# Designing a minibinder against Bifidobacterium IF-3

The target was translation initiation factor IF-3 from Bifidobacterium, possibly just one domain of it, and the binder was a helical protein of 80 residues.

Target sequence: MRIGVIISDEPRINDEIRVSQVRLIGPNGEQVGVIATSVALNLAKEANLDLVEVAPNAKPPVAKLIDYGKFKYNEKIKAREGTVVIRAPRKSRRSASA

Starting binder: DEQEDDDDDFDAAIQRIIDDFLEPNKGQLSDSRLEKFKEKAKKIVRKVKKQLGGKSRISLLIALVAALSELLEKLLEEKD

Co-folded model of the target and the binder:
């Protein structure tokens, strides 16, 4: 019996989360508790983060605030050449990466 | 009147969160409990805003939501 791991590497995010309530975890592991999904989405929007359903089988599902879009974008940048995204001139500011 | 909109943006985000807690539950809370929620929410907001220098906005909004969720659950349990 194949149990539920087939899609675990692509969790539902943001408006793909269709449940009415989620247990929210903040980006630093803050245990927020059970809240309406709309509240969690508003938090993600205000934080410029994504609401990611990390445990869809929980009761209620567990969702976490994660910078998921930035993480995937950074993976693409590393594959191409690394550093300079659209960010302000890194050469003049000298961020951590080159 | 001429104040910067930065504080208003944070206040607007806070108010939107409060409204999101209230909208689905207006039919389940009496007028007095709605006032109690709003009164206690104001105190929570004050505490959150005092911590702006020590924490990020998102950390403060998360703390706000956690406290409001606990408050709402308590008020919903008080049917009497």
């Amino acid at each position: 019996m194949r149990i539920g791991v087939i899609i675990s590497d692509e969790p539902r995010i943001n408006d793909e989360i269709r449940v009415s309530q989620v247990r929210l975890i903040g980006p630093n592991g803050e245990q927020v508790g059970v809240i309406a999904t709309s509240v969690a989405l508003n938090l993600a929007k205000e934080a410029n983060l994504d609401l990611v359903e990390v445990a869809p089988n929980a009761k209620p599902p567990v969702a976490k605030l994660i910078d998921y879009g930035k993480f995937k974008y950074n993976e693409k940048i590393k594959a191409r050449e690394g550093t300079v995204v659209i960010r302000a001139p890194r050469k003049s500011r000298r961020s951590a990466s080159a | 009147d001429e104040q910067e909109d930065d504080d208003d943006d944070f206040d607007a985000a806070i108010q939107r969160i409060i409204d999101d807690f209230l909208e689905p539950n207006k039919g389940q809370l009496s007028d007095s409990r709605l006032e109690k929620f709003k009164e206690k929410a104001k105190k929570i907001v004050r505490k959150v805003k005092k911590q702006l220098g020590g924490k990020s906005r998102i950390s403060l909004l998360i703390a706000l939501v956690a406290a409001l969720s606990e408050l709402l659950e308590k008020l919903l349990e008080e049917k009497d």

The site spanned a target helix (S38 to A47), a strand (V32 to A36) and nearby residues including P27, E30 and L65. Helices 1 and 3 of the binder faced it. All structures and binding changes here were computed, not measured in the lab.

## Round 1: D20A/P24A/E73K

In helix 1, D20 lay against target V39 and hydrogen-bonded to target N42. P24 and E73 (helix 3) made no lasting contact. Following these mutations, the complex was predicted to be more stable, and they were kept.

A20 rested on target V39 and N42, A24 grazed target A36, S38 and V39, and K73 stayed unengaged. Removing a charge beside a valine may have helped, as may removing a helix proline.

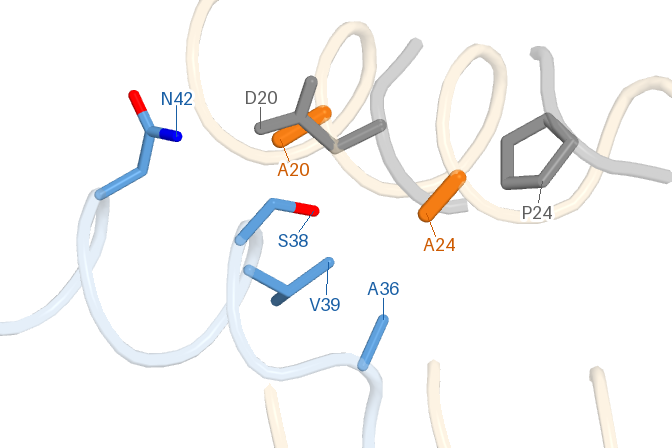
D20A and P24A near target A36, S38, V39 and N42, with old side chains gray, new ones orange and target residues blue. Here and below, any dashes link polar atoms that lie close in one sampled model; the description keeps to bonds found in a majority of the models.

## Round 2: E2I/A13G/Q51R

A13 in helix 1 touched target E46, while E2 (loop) and Q51 (helix 2) were outside the interface. For this binder, the mutations were predicted to be binding-neutral, and they were dropped.

G13 only brushed target E46, and I2 and R51 engaged nothing. The alanine's methyl group apparently contributed little.

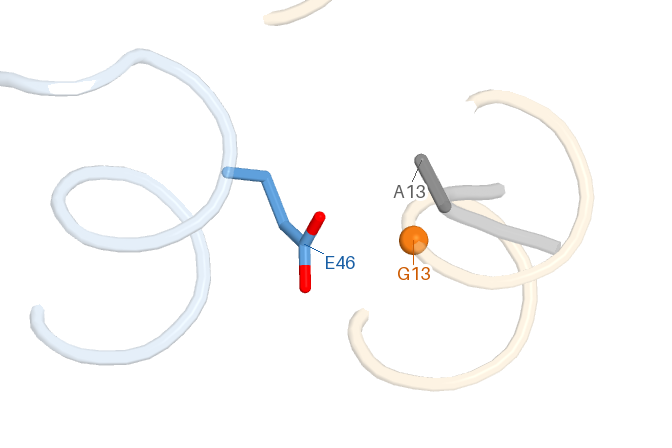
A13G beside target E46.

## Round 3: R16Y/A24L/L61I/V65S

In helix 1, R16 formed a salt bridge with target E46, and A24 skimmed target A36, S38 and V39. In helix 3, L61 touched target E46, and V65 touched target V32 and L43. The mutant was predicted to underperform the best design so far by a wide margin and was discarded.

It could not be placed reliably on the target, leaving no contacts to inspect. A polar serine facing a hydrophobic patch was one plausible cause.

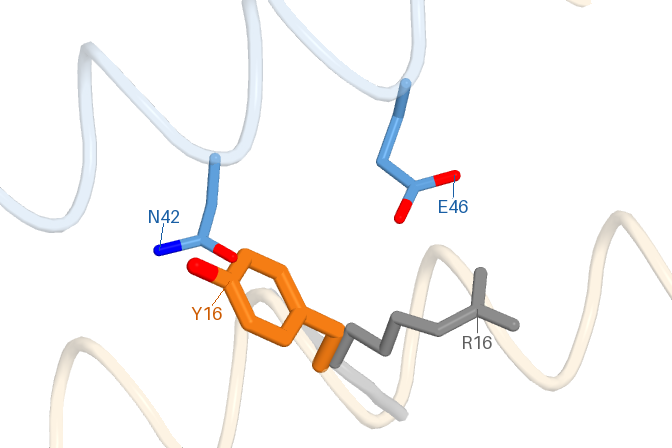
R16Y near target N42 and E46, with the variant laid onto the earlier design's pose.

## Round 4: A20R/A24G/L61N

A20 sat against target V39 and N42, A24 lightly met the start of the same target helix, and L61 contacted target E46. Following these mutations, the binder was expected to bind far less tightly, so none was kept.

Again, no trustworthy binding mode emerged. Arginine may have crowded position 20, or asparagine may have been too polar at 61.

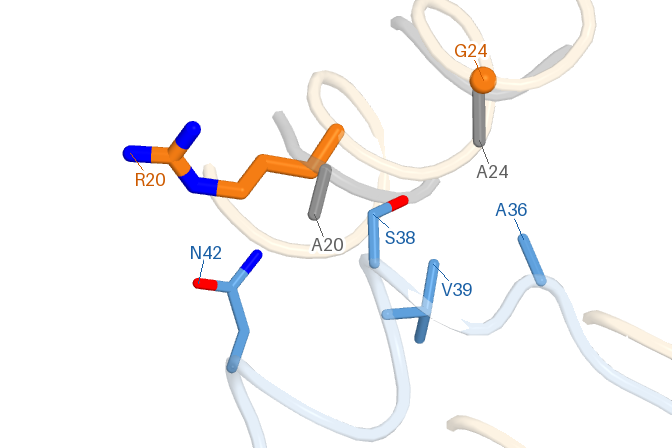
A20R and A24G near target A36, S38, V39 and N42.

## Round 5: I17L/F21L/S69D

In helix 1, I17 touched target L43 and E46, and F21 touched target V39. S69 in helix 3 hydrogen-bonded to the backbone of target V34. The resulting complex was modelled as about equally stable, and the set was not adopted.

L17 additionally reached target N42, and L21 still met target V39. D69 lay against target I35 without the hydrogen bond, but binder K73 now bonded to the target V34 backbone, perhaps compensating.

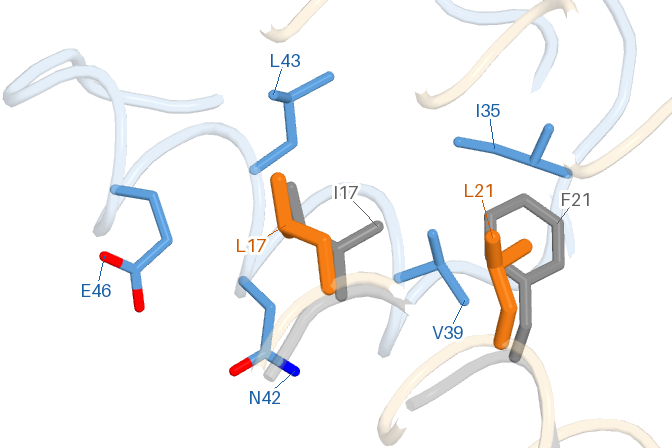
I17L and F21L near target I35, V39, N42, L43 and E46.

## Round 6: I58A/S69N

In helix 3, I58 touched target A47, and S69 had its bond to the target V34 backbone. For this binder, the pair was predicted to help binding, and it was carried forward.

A58 still met target A47. N69 hydrogen-bonded to the backbone of target V32 and V34 and leaned on target I35. Binder F21 also gained target I35, and binder I62 gained target L43. An amide both donates and accepts hydrogen bonds, which probably suited the strand edge, although the smaller residue at 58 may have shared the credit.

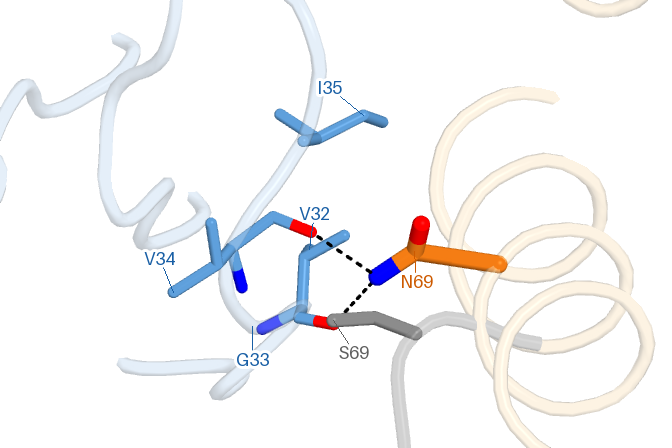
S69N beside target V32, G33, V34 and I35.

## Round 7: D1S/I14A/I17L/E35R

I17 contacted target L43 and E46. D1 (loop), I14 (helix 1) and E35 (helix 2) had no regular target partner. The binder with these mutations was predicted to outbind the best design so far and replaced it.

Only L17 touched the target, again adding N42. Leucine's shape may have fitted the target helix better, but I17L had also been in round 5's neutral set, so it could not be credited alone.

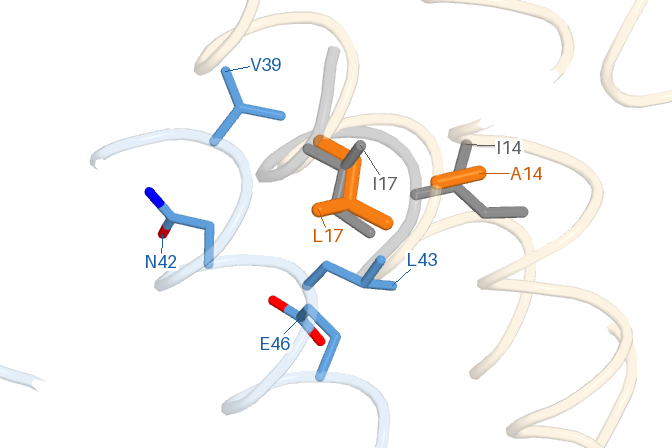
I17L and I14A, with target V39, N42, L43 and E46.

## Round 8: K43R/R57S/L60I/L64V

R57 in helix 3 formed a salt bridge with target E46 and hydrogen-bonded to its backbone. K43 (helix 2), L60 and L64 (helix 3) lay off the interface. Following these mutations, the binder was expected to bind about as tightly as before, and they were set aside.

None of the new residues held on to the target. Losing R57's interactions seemed cheap, perhaps because exposed polar pairs compete with water.

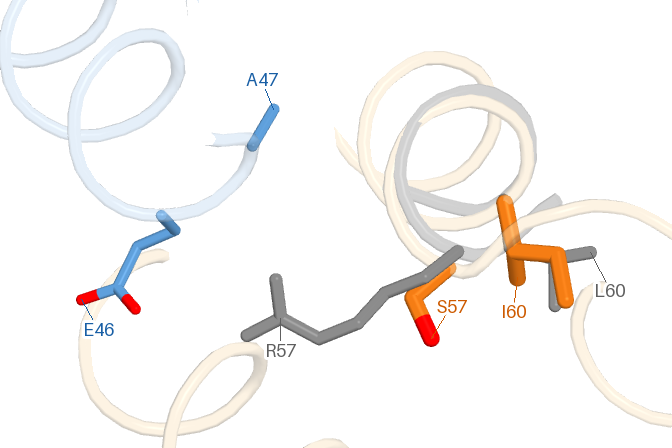
R57S and L60I, with target E46 and A47.

## Round 9: Q3E/D6E/K50R

Q3 and D6 in the N-terminal loop and K50 in helix 2 had no persistent target contacts. Following the mutations, the computed complex was about equally stable, so the best design so far stood.

The replacements also stayed clear of the target, which was consistent with mild changes outside the interface.

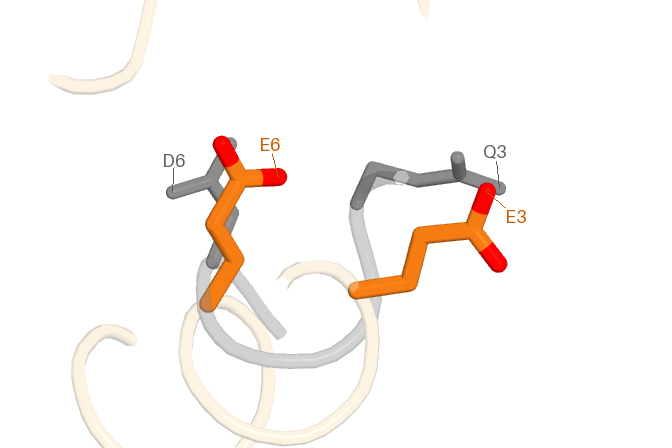
Q3E and D6E, with no target residue close enough to draw.

## Round 10: R16I/F21L/A66G

R16 was salt-bridged to target E46, F21 covered target I35 and V39, and A66 in helix 3 touched target V32. For this binder, the set was modelled as binding-neutral and was not retained.

I16 lay against target E46, L21 kept both partners, and G66 just skimmed target V32. The salt bridge looked dispensable, and leucine apparently supplied enough hydrophobic surface at 21.

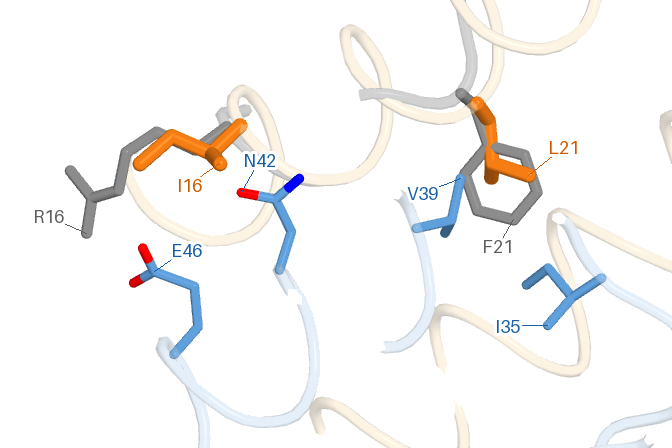
F21L and R16I near target I35, V39, N42 and E46.

## Round 11: L17V/L61I/N69D

L17 touched target N42, L43 and E46, and L61 touched target E46 and A47. N69 bonded to the target strand's backbone and met target I35. The mutant was predicted to underperform the best design so far and was rejected.

V17 lost target L43 and only grazed N42 and E46, while I61 traded target A47 for L43. D69 stayed on target I35 without hydrogen bonds. Valine was probably too short, and aspartate cannot donate to backbone carbonyls, though round 5 had tolerated it in place of serine.

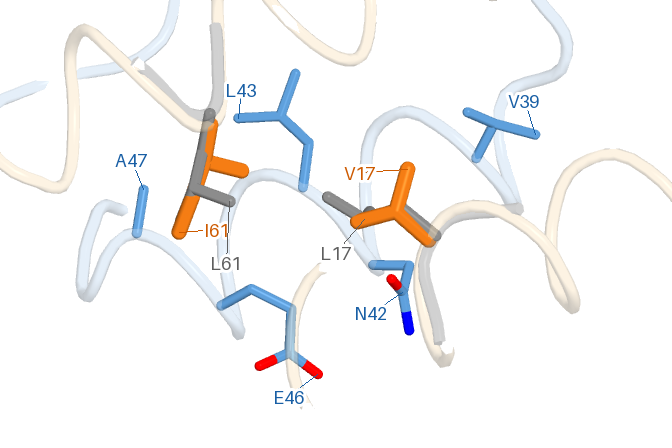
L61I and L17V near target V39, N42, L43, E46 and A47.

## Round 12: F21T/A58V/L61A

F21 covered target I35 and V39, A58 lightly touched target A47, and L61 lay across target E46 and A47. Following these mutations, the binder was expected to bind less tightly, and they were dropped.

V58 met target A47 more fully, but T21 merely brushed target V39, and A61 only grazed target L43. Shrinking two large hydrophobic side chains likely left the target helix poorly covered.

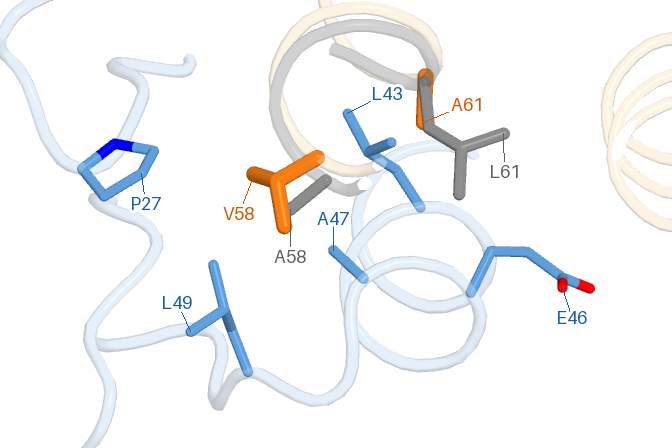
L61A and A58V near target P27, L43, E46, A47 and L49.

## Round 13: R33K/A67E/E77A

R33 in helix 2 and A67 and E77 in helix 3 made no sustained contact with the target. Following these mutations, the complex was predicted to be more stable, and all were kept.

The new residues did not engage the target either, so the contacts did not explain the gain.

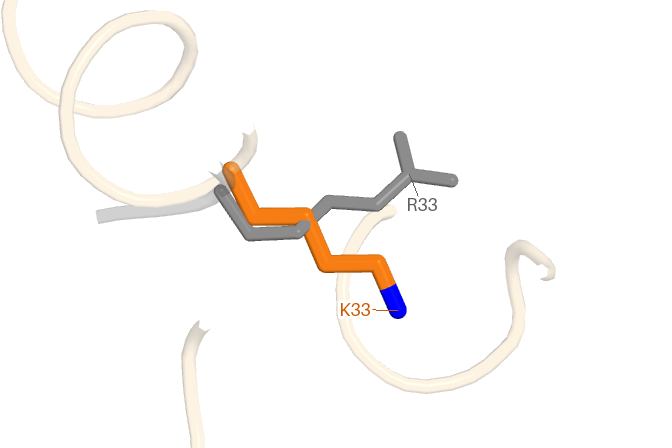
R33K, with no target residue near enough to show.

## Round 14: A24I/R57K/L61R/I62M

A24 skimmed target A36, S38 and V39, R57 bonded to the target E46 backbone, and L61 touched target E46 and A47. I62 in helix 3 nestled among target P27, E30, L43 and L65. For this binder, the mutations were predicted to hinder binding severely and were discarded.

No dependable placement was found. Burying a charge at 61 or crowding position 24 could have been responsible.

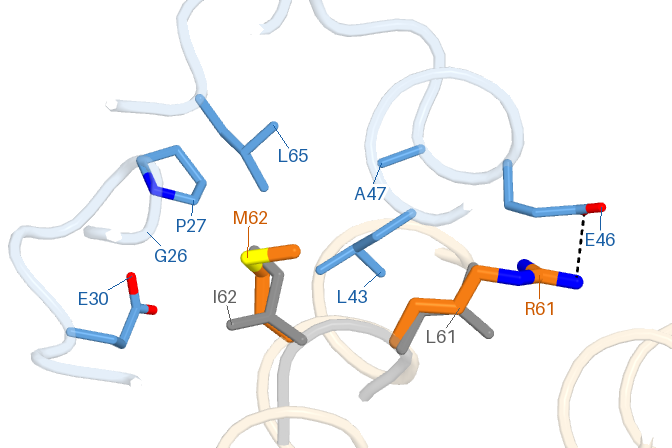
I62M and L61R near target G26, P27, E30, L43, E46, A47 and L65.

## Round 15: A13L/I62Y/A66Y/N69L

A13 touched target E46, I62 met target P27, E30, L43 and L65, and A66 touched target V32. N69 bonded to the target V34 backbone and rested on target I35. The mutant was predicted to fall far short of the best design so far and was not kept.

L13 still met target E46, Y62 added target G26, and Y66 only brushed target Q31 and V32. L69 lay along target G33 to I35 without hydrogen bonding. Binder F21 lost target I35, and binder R57 lost its backbone bond, suggesting that the bulkier residues had shifted the binder.

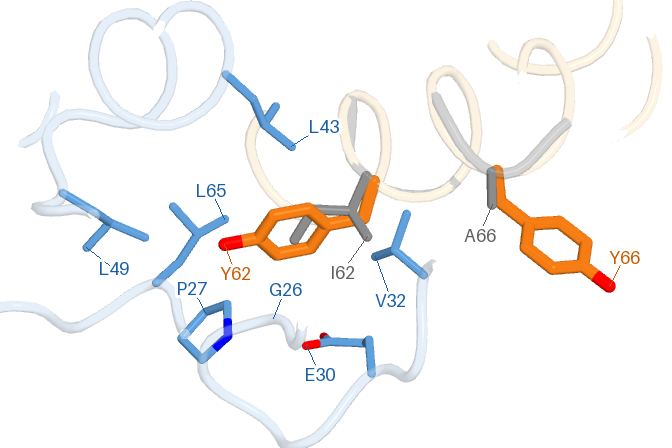
I62Y and A66Y near target G26, P27, E30, V32, L43, L49 and L65, with the old binder laid onto the new pose.

## Round 16: A13G/L17Q/A20L

A13 touched target E46, L17 spanned target N42, L43 and E46, and A20 met target V39 and N42. Following these mutations, the binder was expected to bind less tightly, so they were left out.

G13 grazed target E46, Q17 retained only target L43, and L20 only target N42. Since A13G had been tolerated in round 2, polarity at 17 or bulk at 20 was the likelier problem.

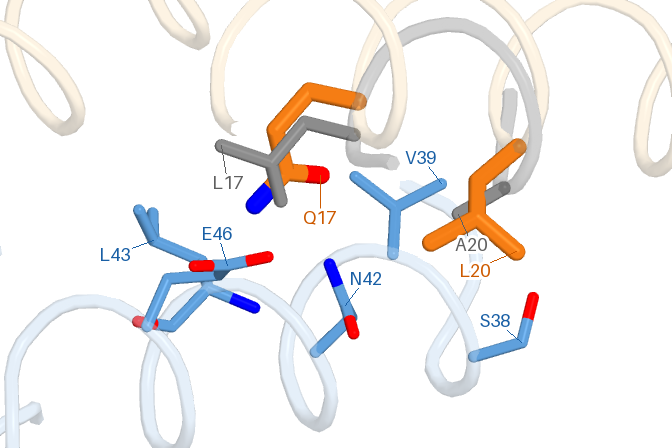
L17Q and A20L near target S38, V39, N42, L43 and E46.

## Round 17: A13H/A20L/A66M

These binder alanines touched target E46 (A13), V39 and N42 (A20), and V32 (A66). Following the mutations, the modelled complex was less stable, and they were rejected.

H13 gained a hydrogen bond to target E46, and M66 reached target E30 as well as V32. However, L20 again lost target V39, binder L17 and R57 let go of target E46, and binder L61 left target A47. Larger side chains may have propped the helices apart.

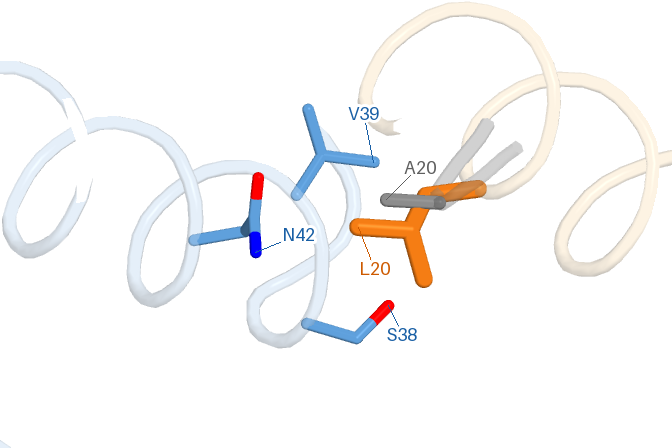
A20L beside target S38, V39 and N42.

## What this target wants from a binder

The best design overall came from round 13 and combined the mutations of rounds 1, 6, 7 and 13. It was predicted to bind far better than the start, with a confidently modelled interface.

Final binder: SEQEDDDDDFDAAAQRLIDAFLEANKGQLSDSKLRKFKEKAKKIVRKVKKQLGGKSRASLLIALVAELNELLKKLLAEKD

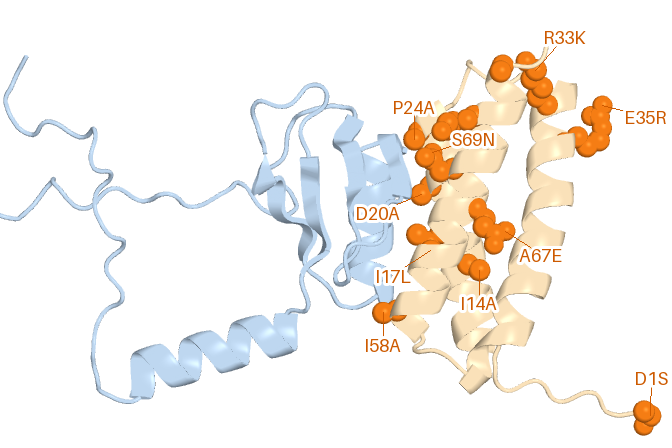
The final complex, with the target pale blue, the binder pale orange and side chains that differ from the start as orange spheres.

The predictions favored hydrophobic cover over the target helix and neighboring P27, V32, I35 and L65. On the binder, that meant leucine at 17 and 61, phenylalanine or leucine at 21, isoleucine at 62 and valine at 65. They also favored alanine at 20, 24 and 58, small residues at 13 and 66, and asparagine at 69 to hydrogen-bond with the target strand around V34. Salt bridges from binder 16 or 57 to target E46 each appeared optional.

The predictions disfavored bulk at binder positions 13, 20, 24 and 66, tyrosine at 62, and shortened or polar replacements at 17, 21, 61 and 65. Every set that replaced L61 fared worse. Because mutations always came in groups, these preferences remained inferences.